# A nanobody against a Rad60/SUMO-like protein from Turnera subulata

The target was a Rad60/SUMO-like domain-containing protein from Turnera subulata, possibly one domain of it: MPGDGSEDSHNNNNDDGRLPISVKGQDDVVVDYFFPHDRPLFRLMDEYCKRKKLVAGSVRFLYNGKRIRRTQTPAELGMGTEPGKHNMIDAFQFVHGGGFYCIKMLAK

The starting binder was a 118-residue nanobody: QVQLQESGGGLVQPGGSLRLSCIASGRTFSINMMGWFRQVPGKERTFVSGIRWSGGRTYYVNSVKGRFTISRDRAKNTVYLQMNSLKPEDTAVYYCAADTSDNYKLYWGQGTQVTVSS

The predicted pose of the binder on its target:
């Protein structure tokens, strides 16, 4: 996070709760993260939007075809509870008017 | 602050084996997770395998499951990838990655070439 001069002593990154999570955009480009199992995913979502220079509210994130809410954690979504699984989040730009601009979602 | 040094890549025939190593070094860091990614020219870098540092839980992409084994030596800050039954589609530059902070950025090594060809 650029410019944030306030840090809690939040170095429980020593815990072993991180897992591999990848975000695949509509451009088929994958961005990789090792993200804490018990942390709200908005931190990952916001970092992804920042990296891609996208407006934070313009992107919808899906896991297994279901929308991820900003307060949900990887644990709540069941990510990494199965040995050997790699977790992929799909990122799609949101179209106003209640529709998704998402070819993959339309193909089901 | 952390530097990653890969080794163990090379040229091998199909069915052969290689063992990759990656040593993490630097001042004052703690490792949360380490792993391996690979990249074929003209394609995106993709996850291969990862290991949680404290509990040792492992993760593999389906295409390498049963053939690759990730392990770590916490005393040496080293992660290993044993690659058996190698196939031509495993040909790639393999990158070591480490998570040592809560900003979710990964530290990357320089990569080591693995080439599987007859």
């Amino acid at each position: 996070m650029p410019g944030d001069g306030s840090e809690d002593s939040h170095n429980n990154n020593n815990d072993d709760g991180r897992l591999p999570i990848s975000v695949k955009g509509q451009d088929d480009v994958v961005v990789d993260y090792f993200f804490p199992h018990d942390r709200p995913l908005f931190r990952l979502m916001d970092e992804y939007c920042k990296r891609k220079k996208l407006v934070a509210g313009s992107v919808r994130f899906l896991y297994n075809g279901k929308r991820i809410r900003r307060t949900q954690t990887p644990a709540e979504l069941g990510m990494g509870t199965e040995p050997g699984k790699h977790n992929m989040i799909d990122a799609f730009q949101f179209v106003h008017g209640g529709g998704f601009y998402c070819i993959k979602m339309l193909a089901k | 602050q952390v530097q990653l040094q890969e080794s163990g890549g090379g040229l091998v025939q199909p069915g052969g084996s290689l063992r990759l190593s990656c040593i993490a070094s630097g001042r004052t860091f703690s490792i949360n997770m380490m792993g391996w990614f690979r990249q074929v020219p003209g394609k995106e870098r993709t996850f291969v395998s990862g290991i949680r540092w404290s509990g040792g839980r492992t993760y593999y992409v389906n295409s390498v499951k049963g053939r690759f084994t990730i392990s770590r030596d916490r005393a040496k800050n080293t992660v290993y990838l044993q690659m058996n039954s190698l196939k031509p589609e495993d040909t790639a530059v393999y990158y070591c990655a480490a998570d040592t902070s809560d900003n979710y950025k990964l530290y990357w090594g320089q990569g080591t070439q693995v080439t599987v060809s007859s």

The site combined an acidic loop (N14 to G17), strand residues including R18, P20 and D32 to P36, and a helical face bearing R43, E47 and R51. All structures and binding effects described here were computed, and none was measured. Numbering runs sequentially along each chain and follows no antibody scheme.

Each variant was made from the incumbent, the best design up to that point, and compared with it. The first incumbent was the starting nanobody, which could not be placed reliably on the target.

## 1. L106V

The edit shortened binder L106 in CDR3, a residue with no established contacts, to a branched valine. With L106V in place, the target was predicted to be engaged worse than by the incumbent. The placement remained uncertain, so no particular interaction could be blamed.

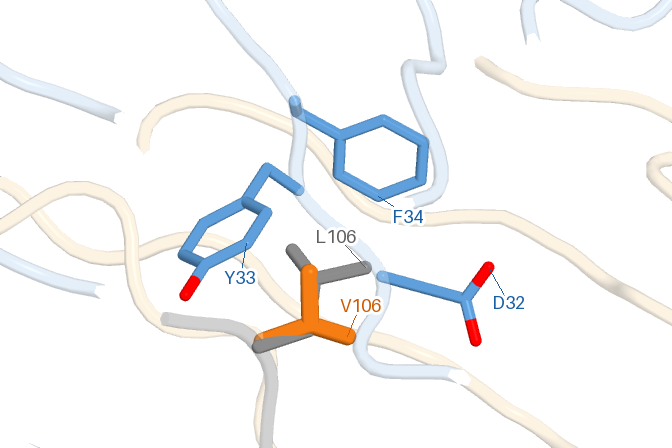
L106V near target D32, Y33 and F34, with the old binder laid onto the new pose and the old side chain gray, the new one orange and target residues blue. The close-ups each come from a single predicted structure, whose polar contacts are dashed; the text follows the consensus of the predictions, so the two can differ.

## 2. N32L, S54N and G55R

These edits made binder N32 in CDR1 hydrophobic and gave CDR2 an amide and a positive charge. None of the old residues had known partners. Relative to the incumbent, the combination lowered predicted affinity. No dependable binding mode emerged, and the three effects could not be separated.

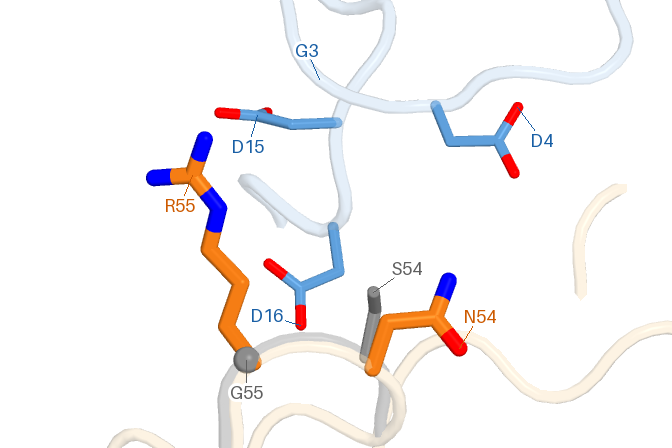
G55R and S54N near target G3, D4, D15 and D16, with the old binder laid onto the new pose.

## 3. Y104I

Binder Y104 in CDR3, also without assignable contacts, exchanged its ring and hydroxyl for an aliphatic side chain. Swapping in Y104I left a weaker predicted binder. The loss suggested that tyrosine offered something isoleucine did not, but the complex was too poorly defined to show what.

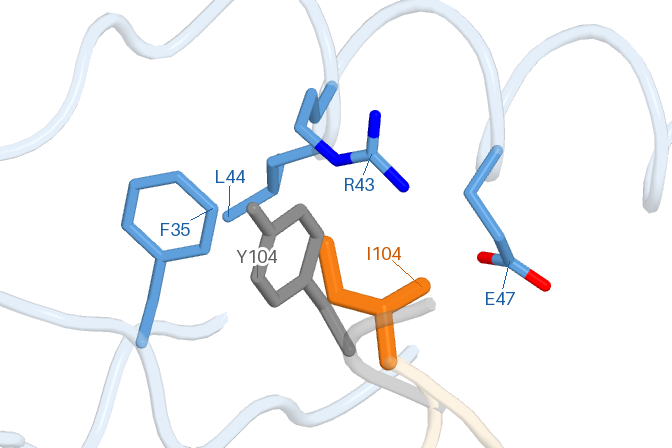
Y104I near target F35, R43, L44 and E47, with the old binder laid onto the new pose.

## 4. G35F

This edit put a large ring at binder G35, at the end of CDR1, where no contact had been established. Binding was evaluated for G35F, which hurt it in the prediction. A glycine site may leave little room for phenylalanine, although without a settled pose this remained conjecture.

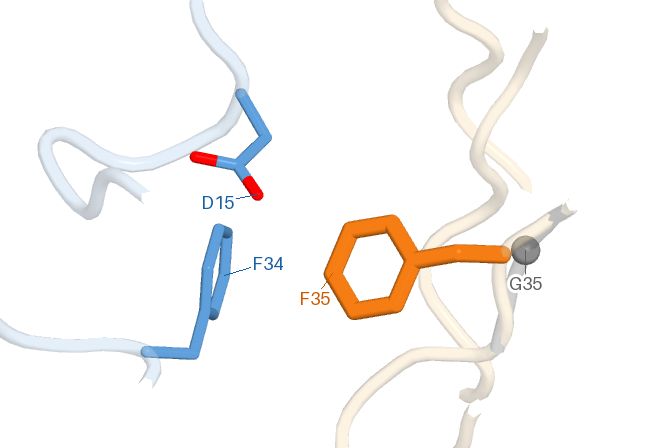
G35F near target D15 and F34, with the old binder laid onto the new pose.

## 5. M33T, R52S and K105V

Three long binder side chains, in CDR1, CDR2 and CDR3 respectively, were shortened, and two positive charges were removed. None had an identifiable partner beforehand. The variant was predicted to bind the target better and became the incumbent.

A defined complex now appeared. Binder T33 rested against target F34, S52 hydrogen-bonded to target D15, and V105 lay against target Y33 and R51. The shorter side chains may have allowed a closer approach, and removing lysine may have avoided repulsion from R51. The gain could be credited only to the three edits together.

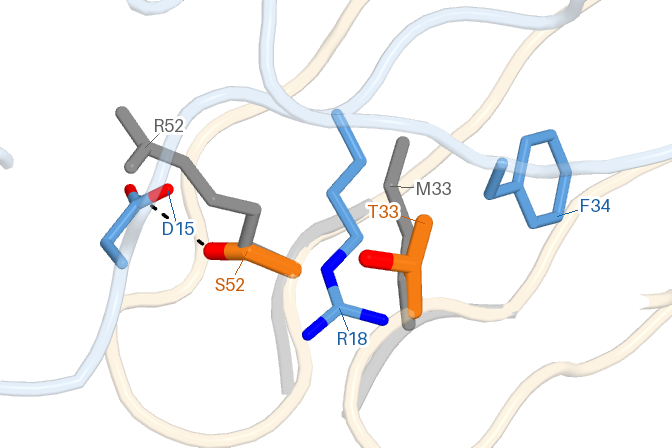
M33T and R52S near target D15, R18 and F34, with the old binder laid onto the new pose.

## 6. M34V

Binder M34 in CDR1, which only grazed target F34, was replaced by valine. The modelled grip on the target tightened, and M34V was carried forward.

Valine made equally little contact with F34. Elsewhere, binder D99 settled against target R18, while binder Y104 lost its contact with target Y33. The benefit was therefore probably indirect, perhaps because a compact, strand-favoring residue adjusted the support beneath the loops.

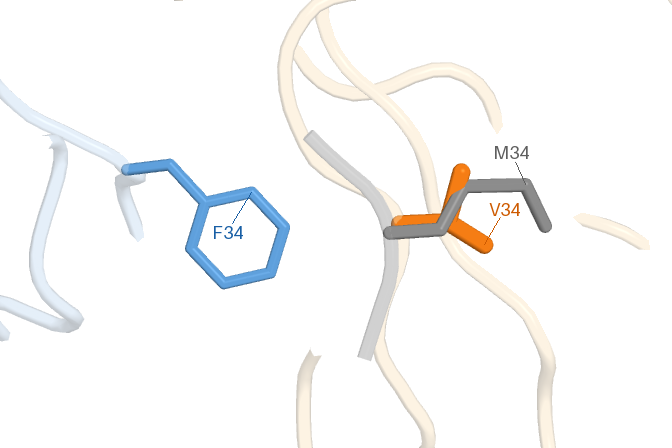
M34V beside target F34.

## 7. S54R and Y104D

Both edits introduced charge. Binder S54 in CDR2 had shared a backbone-mediated hydrogen bond with target N12, while Y104 had lain against target R18, F35 and P36 and hydrogen-bonded to R39. With both edits in place, the target was predicted to be engaged far worse than by the incumbent.

The complex lost its definition. Aspartate might seem suited to nearby arginines, but it could hardly cover the surface that a tyrosine ring had covered. The arginine at 54 may also have contributed.

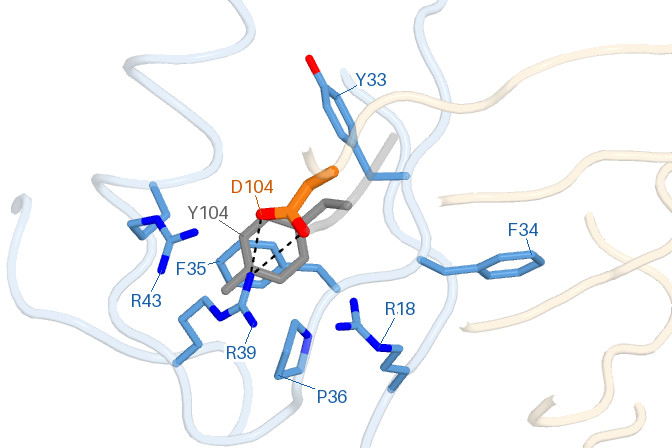
Y104D among target R18, Y33, F34, F35, P36, R39 and R43.

## 8. S54T, R57T and L106F

Two CDR2 residues became threonine, and a CDR3 leucine became aromatic. Binder S54 had bonded to target N12, R57 had formed salt bridges with target E7 and D15, and L106 had rested on target D32 and F34. Against the incumbent baseline, these edits sharply lowered predicted affinity.

No reliable placement survived. Threonine could not preserve the charge pairing with the acidic segment, and phenylalanine may have crowded the strand, but neither effect was isolated.

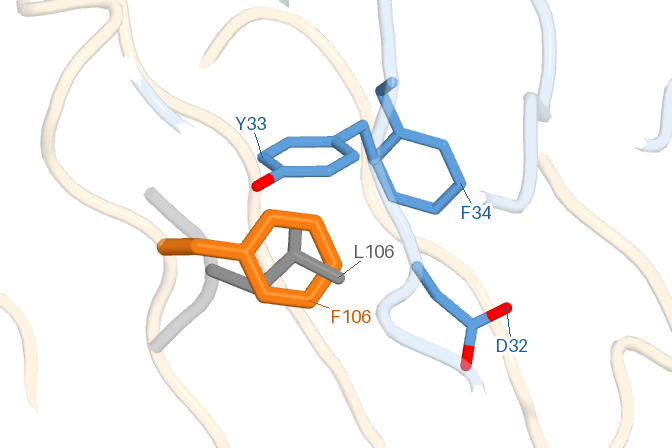
L106F near target D32, Y33 and F34, with the variant laid onto the earlier design's pose.

## 9. S54H, R57H and D99V

Histidines replaced binder S54 and R57, the partners of target N12 and of E7 and D15. Valine replaced D99 in CDR3, which had touched target F34 and formed a salt bridge with R18. The swaps left a much weaker predicted binder.

Its position on the target was unresolved. Histidine is mostly neutral at physiological pH and valine has no polar side-chain group, so the likely cost was the removal of polar pairings from two loops at once.

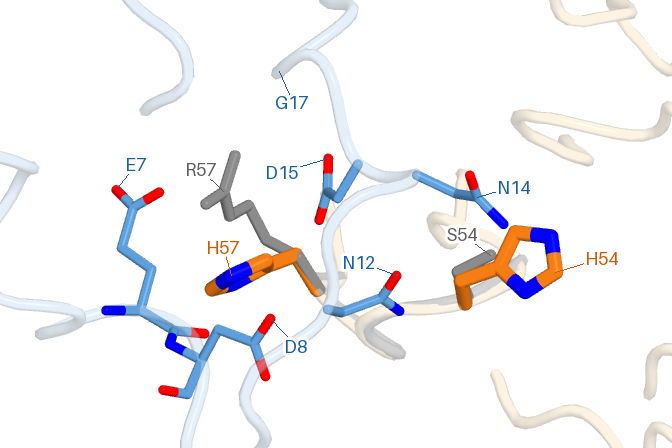
R57H and S54H near target E7, D8, N12, N14, D15 and G17, with the variant laid onto the earlier design's pose.

## 10. S52Y

Binder S52 in CDR2, hydrogen-bonded to target D15, was enlarged to tyrosine. On evaluation, S52Y severely hurt predicted binding, and the nanobody no longer docked convincingly.

Tyrosine retained a hydroxyl but carried it much farther from the backbone, on a rigid ring. This single edit suggested that position 52 needed a small side chain, consistent with the earlier improvement when arginine gave way to serine among other changes.

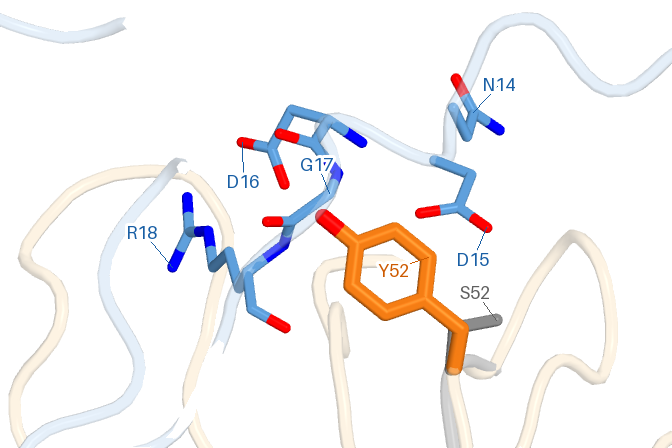
S52Y near target N14, D15, D16, G17 and R18, with the variant laid onto the earlier design's pose.

## 11. S54T and D99Y

Binder S54, the partner of target N12, gained a methyl group, and D99, which had paired with target R18 and touched F34, became tyrosine. The variant was predicted to bind the target far worse.

It adopted a different pose, in which T54 had no persistent partner. Y99 hydrogen-bonded to R18 and the backbone of F34, and also lay against F34. These plausible local contacts evidently did not compensate for the rearrangement, which the bulky ring may have forced.

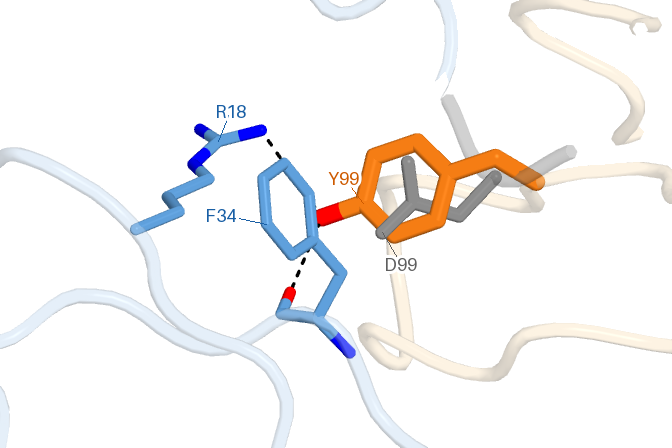
D99Y beside target R18 and F34.

## 12. S54N and L106V

Binder S54, bonded to target N12, became asparagine, and L106, seated on target D32 and F34, was shortened to valine. The modelled grip loosened greatly, and the binding mode became uncertain.

Valine may have been too short to reach across the strand. L106V alone had also been unfavorable in the starting nanobody, although here a contribution from S54N could not be excluded.

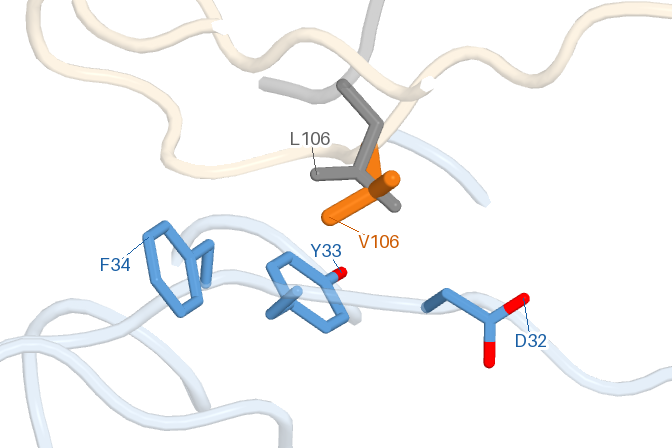
L106V beside target D32, Y33 and F34.

## 13. G55N and Y104I

Asparagine replaced binder G55 in CDR2, which had only brushed target N12 and D15. Isoleucine replaced Y104, the partner of target R18, F35, P36 and R39. With this pair in place, predicted engagement was far worse than for the incumbent.

No trustworthy pose remained. Isoleucine kept hydrophobic character but offered neither a flat ring nor a hydroxyl for R39, which could explain the loss. Replacing glycine may also have strained the CDR2 turn.

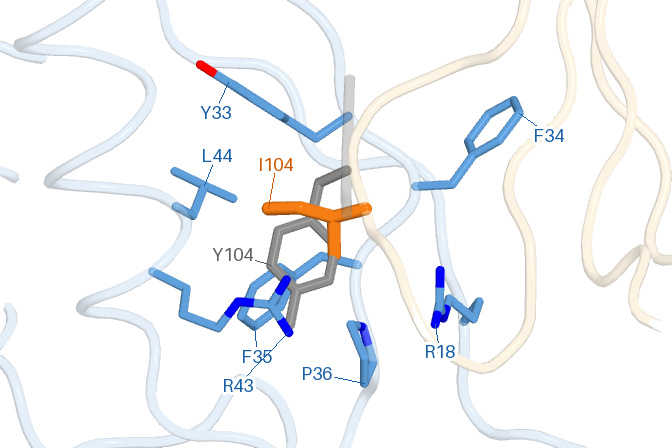
Y104I among target R18, Y33, F34, F35, P36, R43 and L44.

## 14. L106K

Binder L106, lying against target D32 and F34, became a positively charged lysine. Compared with the incumbent, L106K lowered predicted affinity.

Lysine formed no lasting contact, even with acidic D32, and the pose shifted. Binder F37 left D32, D99 no longer rested against target R18, and binder E44 traded a salt bridge with target K24 for a hydrogen bond to H86. Binder S63 reached target P83, but binder D102 came close to the like charge of target E47. Leucine's nonpolar fit apparently mattered more than a possible charge pair.

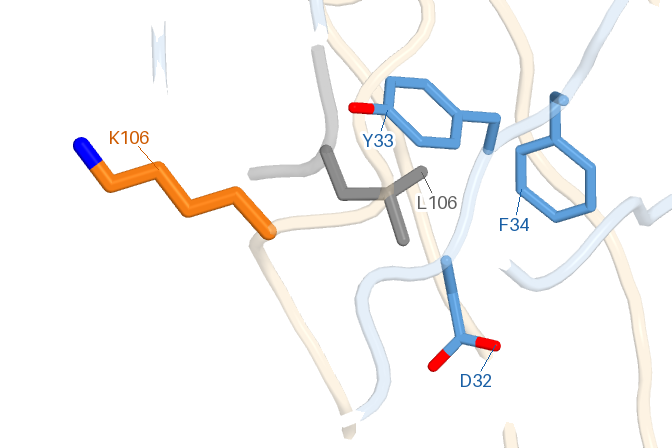
L106K beside target D32, Y33 and F34.

## 15. D99L and T100E

These edits altered neighboring CDR3 residues. Binder D99 had touched target F34 and formed a salt bridge with R18, while T100 had shared a backbone-mediated hydrogen bond with R18. Swapping in the pair left a far weaker predicted binder, with no well-supported pose.

Moving the negative charge one position along did not preserve recognition. Leucine may have been too bulky and nonpolar beside R18, or glutamate may have disturbed the loop.

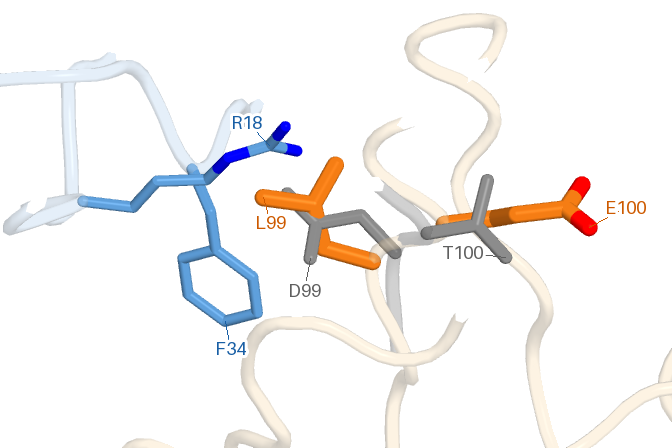
D99L and T100E near target R18 and F34, with the variant laid onto the earlier design's pose.

## 16. D99S and N103R

These CDR3 edits removed a negative charge and added a positive one. Binder D99 had paired with target R18 and touched F34, and N103 had shared a backbone-mediated hydrogen bond with R18. On evaluation, the pair greatly helped predicted binding, and the variant became the incumbent.

S99 hydrogen-bonded to R18 and still touched F34, while R103 retained the backbone-mediated bond. The pose shifted, bringing binder Y104 against target Y33 and into a backbone-to-backbone hydrogen bond with F34, and binder S52 against target D15. Binder F37 lost target D32, E44 lost target K24, and S101 lost a bond to R18.

The salt bridge at 99 was thus dispensable in this setting. A small polar serine may have let CDR3 sit closer to the strand, and the added positive charge may have suited nearby acidic groups. Neither edit was tested alone.

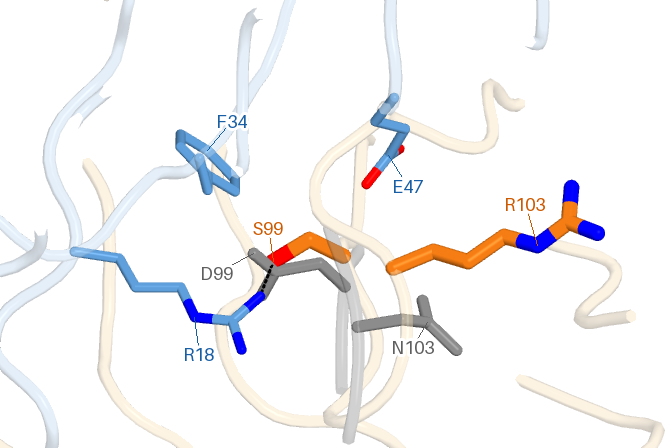
D99S and N103R near target R18, F34 and E47.

## 17. T33I, G35F and Y104Q

Two CDR1 residues were enlarged: binder T33, which lay against target R18 and F34, and G35, which skimmed F34. Glutamine replaced Y104, whose contacts now spanned target R18, Y33 to P36, R39, R43 and E47. The variant was predicted to bind far worse and could not be placed with confidence.

Crowding near F34 and loss of the broadly engaged ring were both plausible causes. The result agreed with the earlier losses at 35 and 104 without distinguishing between them.

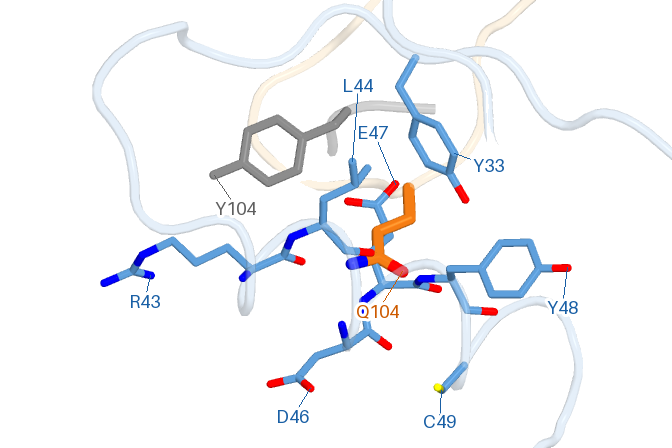
Y104Q near target Y33, R43, L44, D46, E47, Y48 and C49, with the variant laid onto the earlier design's pose.

## 18. T33Q and R57N

Amides replaced binder T33, which touched target R18 and F34, and R57, which formed a salt bridge with target D15. The modelled grip loosened sharply, leaving the complex ill defined.

Glutamine may have been too long for the space at 33, and asparagine could not supply arginine's charge or reach. Either change could have accounted for the loss.

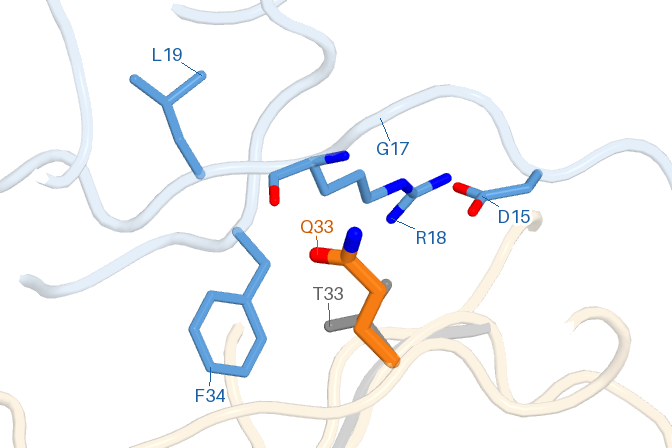
T33Q near target D15, G17, R18, L19 and F34, with the variant laid onto the earlier design's pose.

## The resulting design

Variant 16 was the best overall, carrying M33T, M34V, R52S, D99S, N103R and K105V. It was predicted to bind far better than the starting nanobody, through a confidently modelled interface.

Its sequence was: QVQLQESGGGLVQPGGSLRLSCIASGRTFSINTVGWFRQVPGKERTFVSGISWSGGRTYYVNSVKGRFTISRDRAKNTVYLQMNSLKPEDTAVYYCAASTSDRYVLYWGQGTQVTVSS

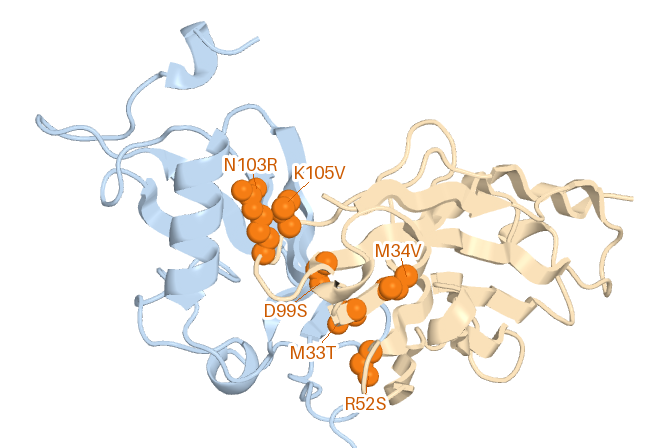
The whole final complex, with the target pale blue, the binder pale orange and side chains that differ from the start shown as orange spheres.

## What the target wants from a binder

The predictions favored a CDR3 that lay along the target strand from D32 to F34, with backbone hydrogen bonds from binder Y104 and L106. Tyrosine at 104 reached across to the helix, valine at 105 met target Y33 and R51, and leucine at 106 covered the strand. Binder framework residues F37 and F47 added aromatic contacts with target P20 and F34, and W108 met D32, although these positions were never varied.

Target R18 was the polar hub, hydrogen-bonded by binder N32 and S99 and through backbone-mediated bonds with T100 and R103. The favored arrangement placed small residues nearby, threonine at 33 and serine at 99, with the serine accompanied by arginine at 103 and a compact valine at 34 giving apparently indirect support. Target D15 was best served by serine at binder 52 and arginine at 57.

The predictions argued most directly against bulk at binder 35 and 52, lysine or valine at 106, and isoleucine at 104. Larger residues at 33 or 99, loss of R57 and replacement of S54 or G55 also accompanied losses, but only alongside other edits. Overall, close fit and well-placed hydrogen bonds were favored over added bulk or charge matching alone.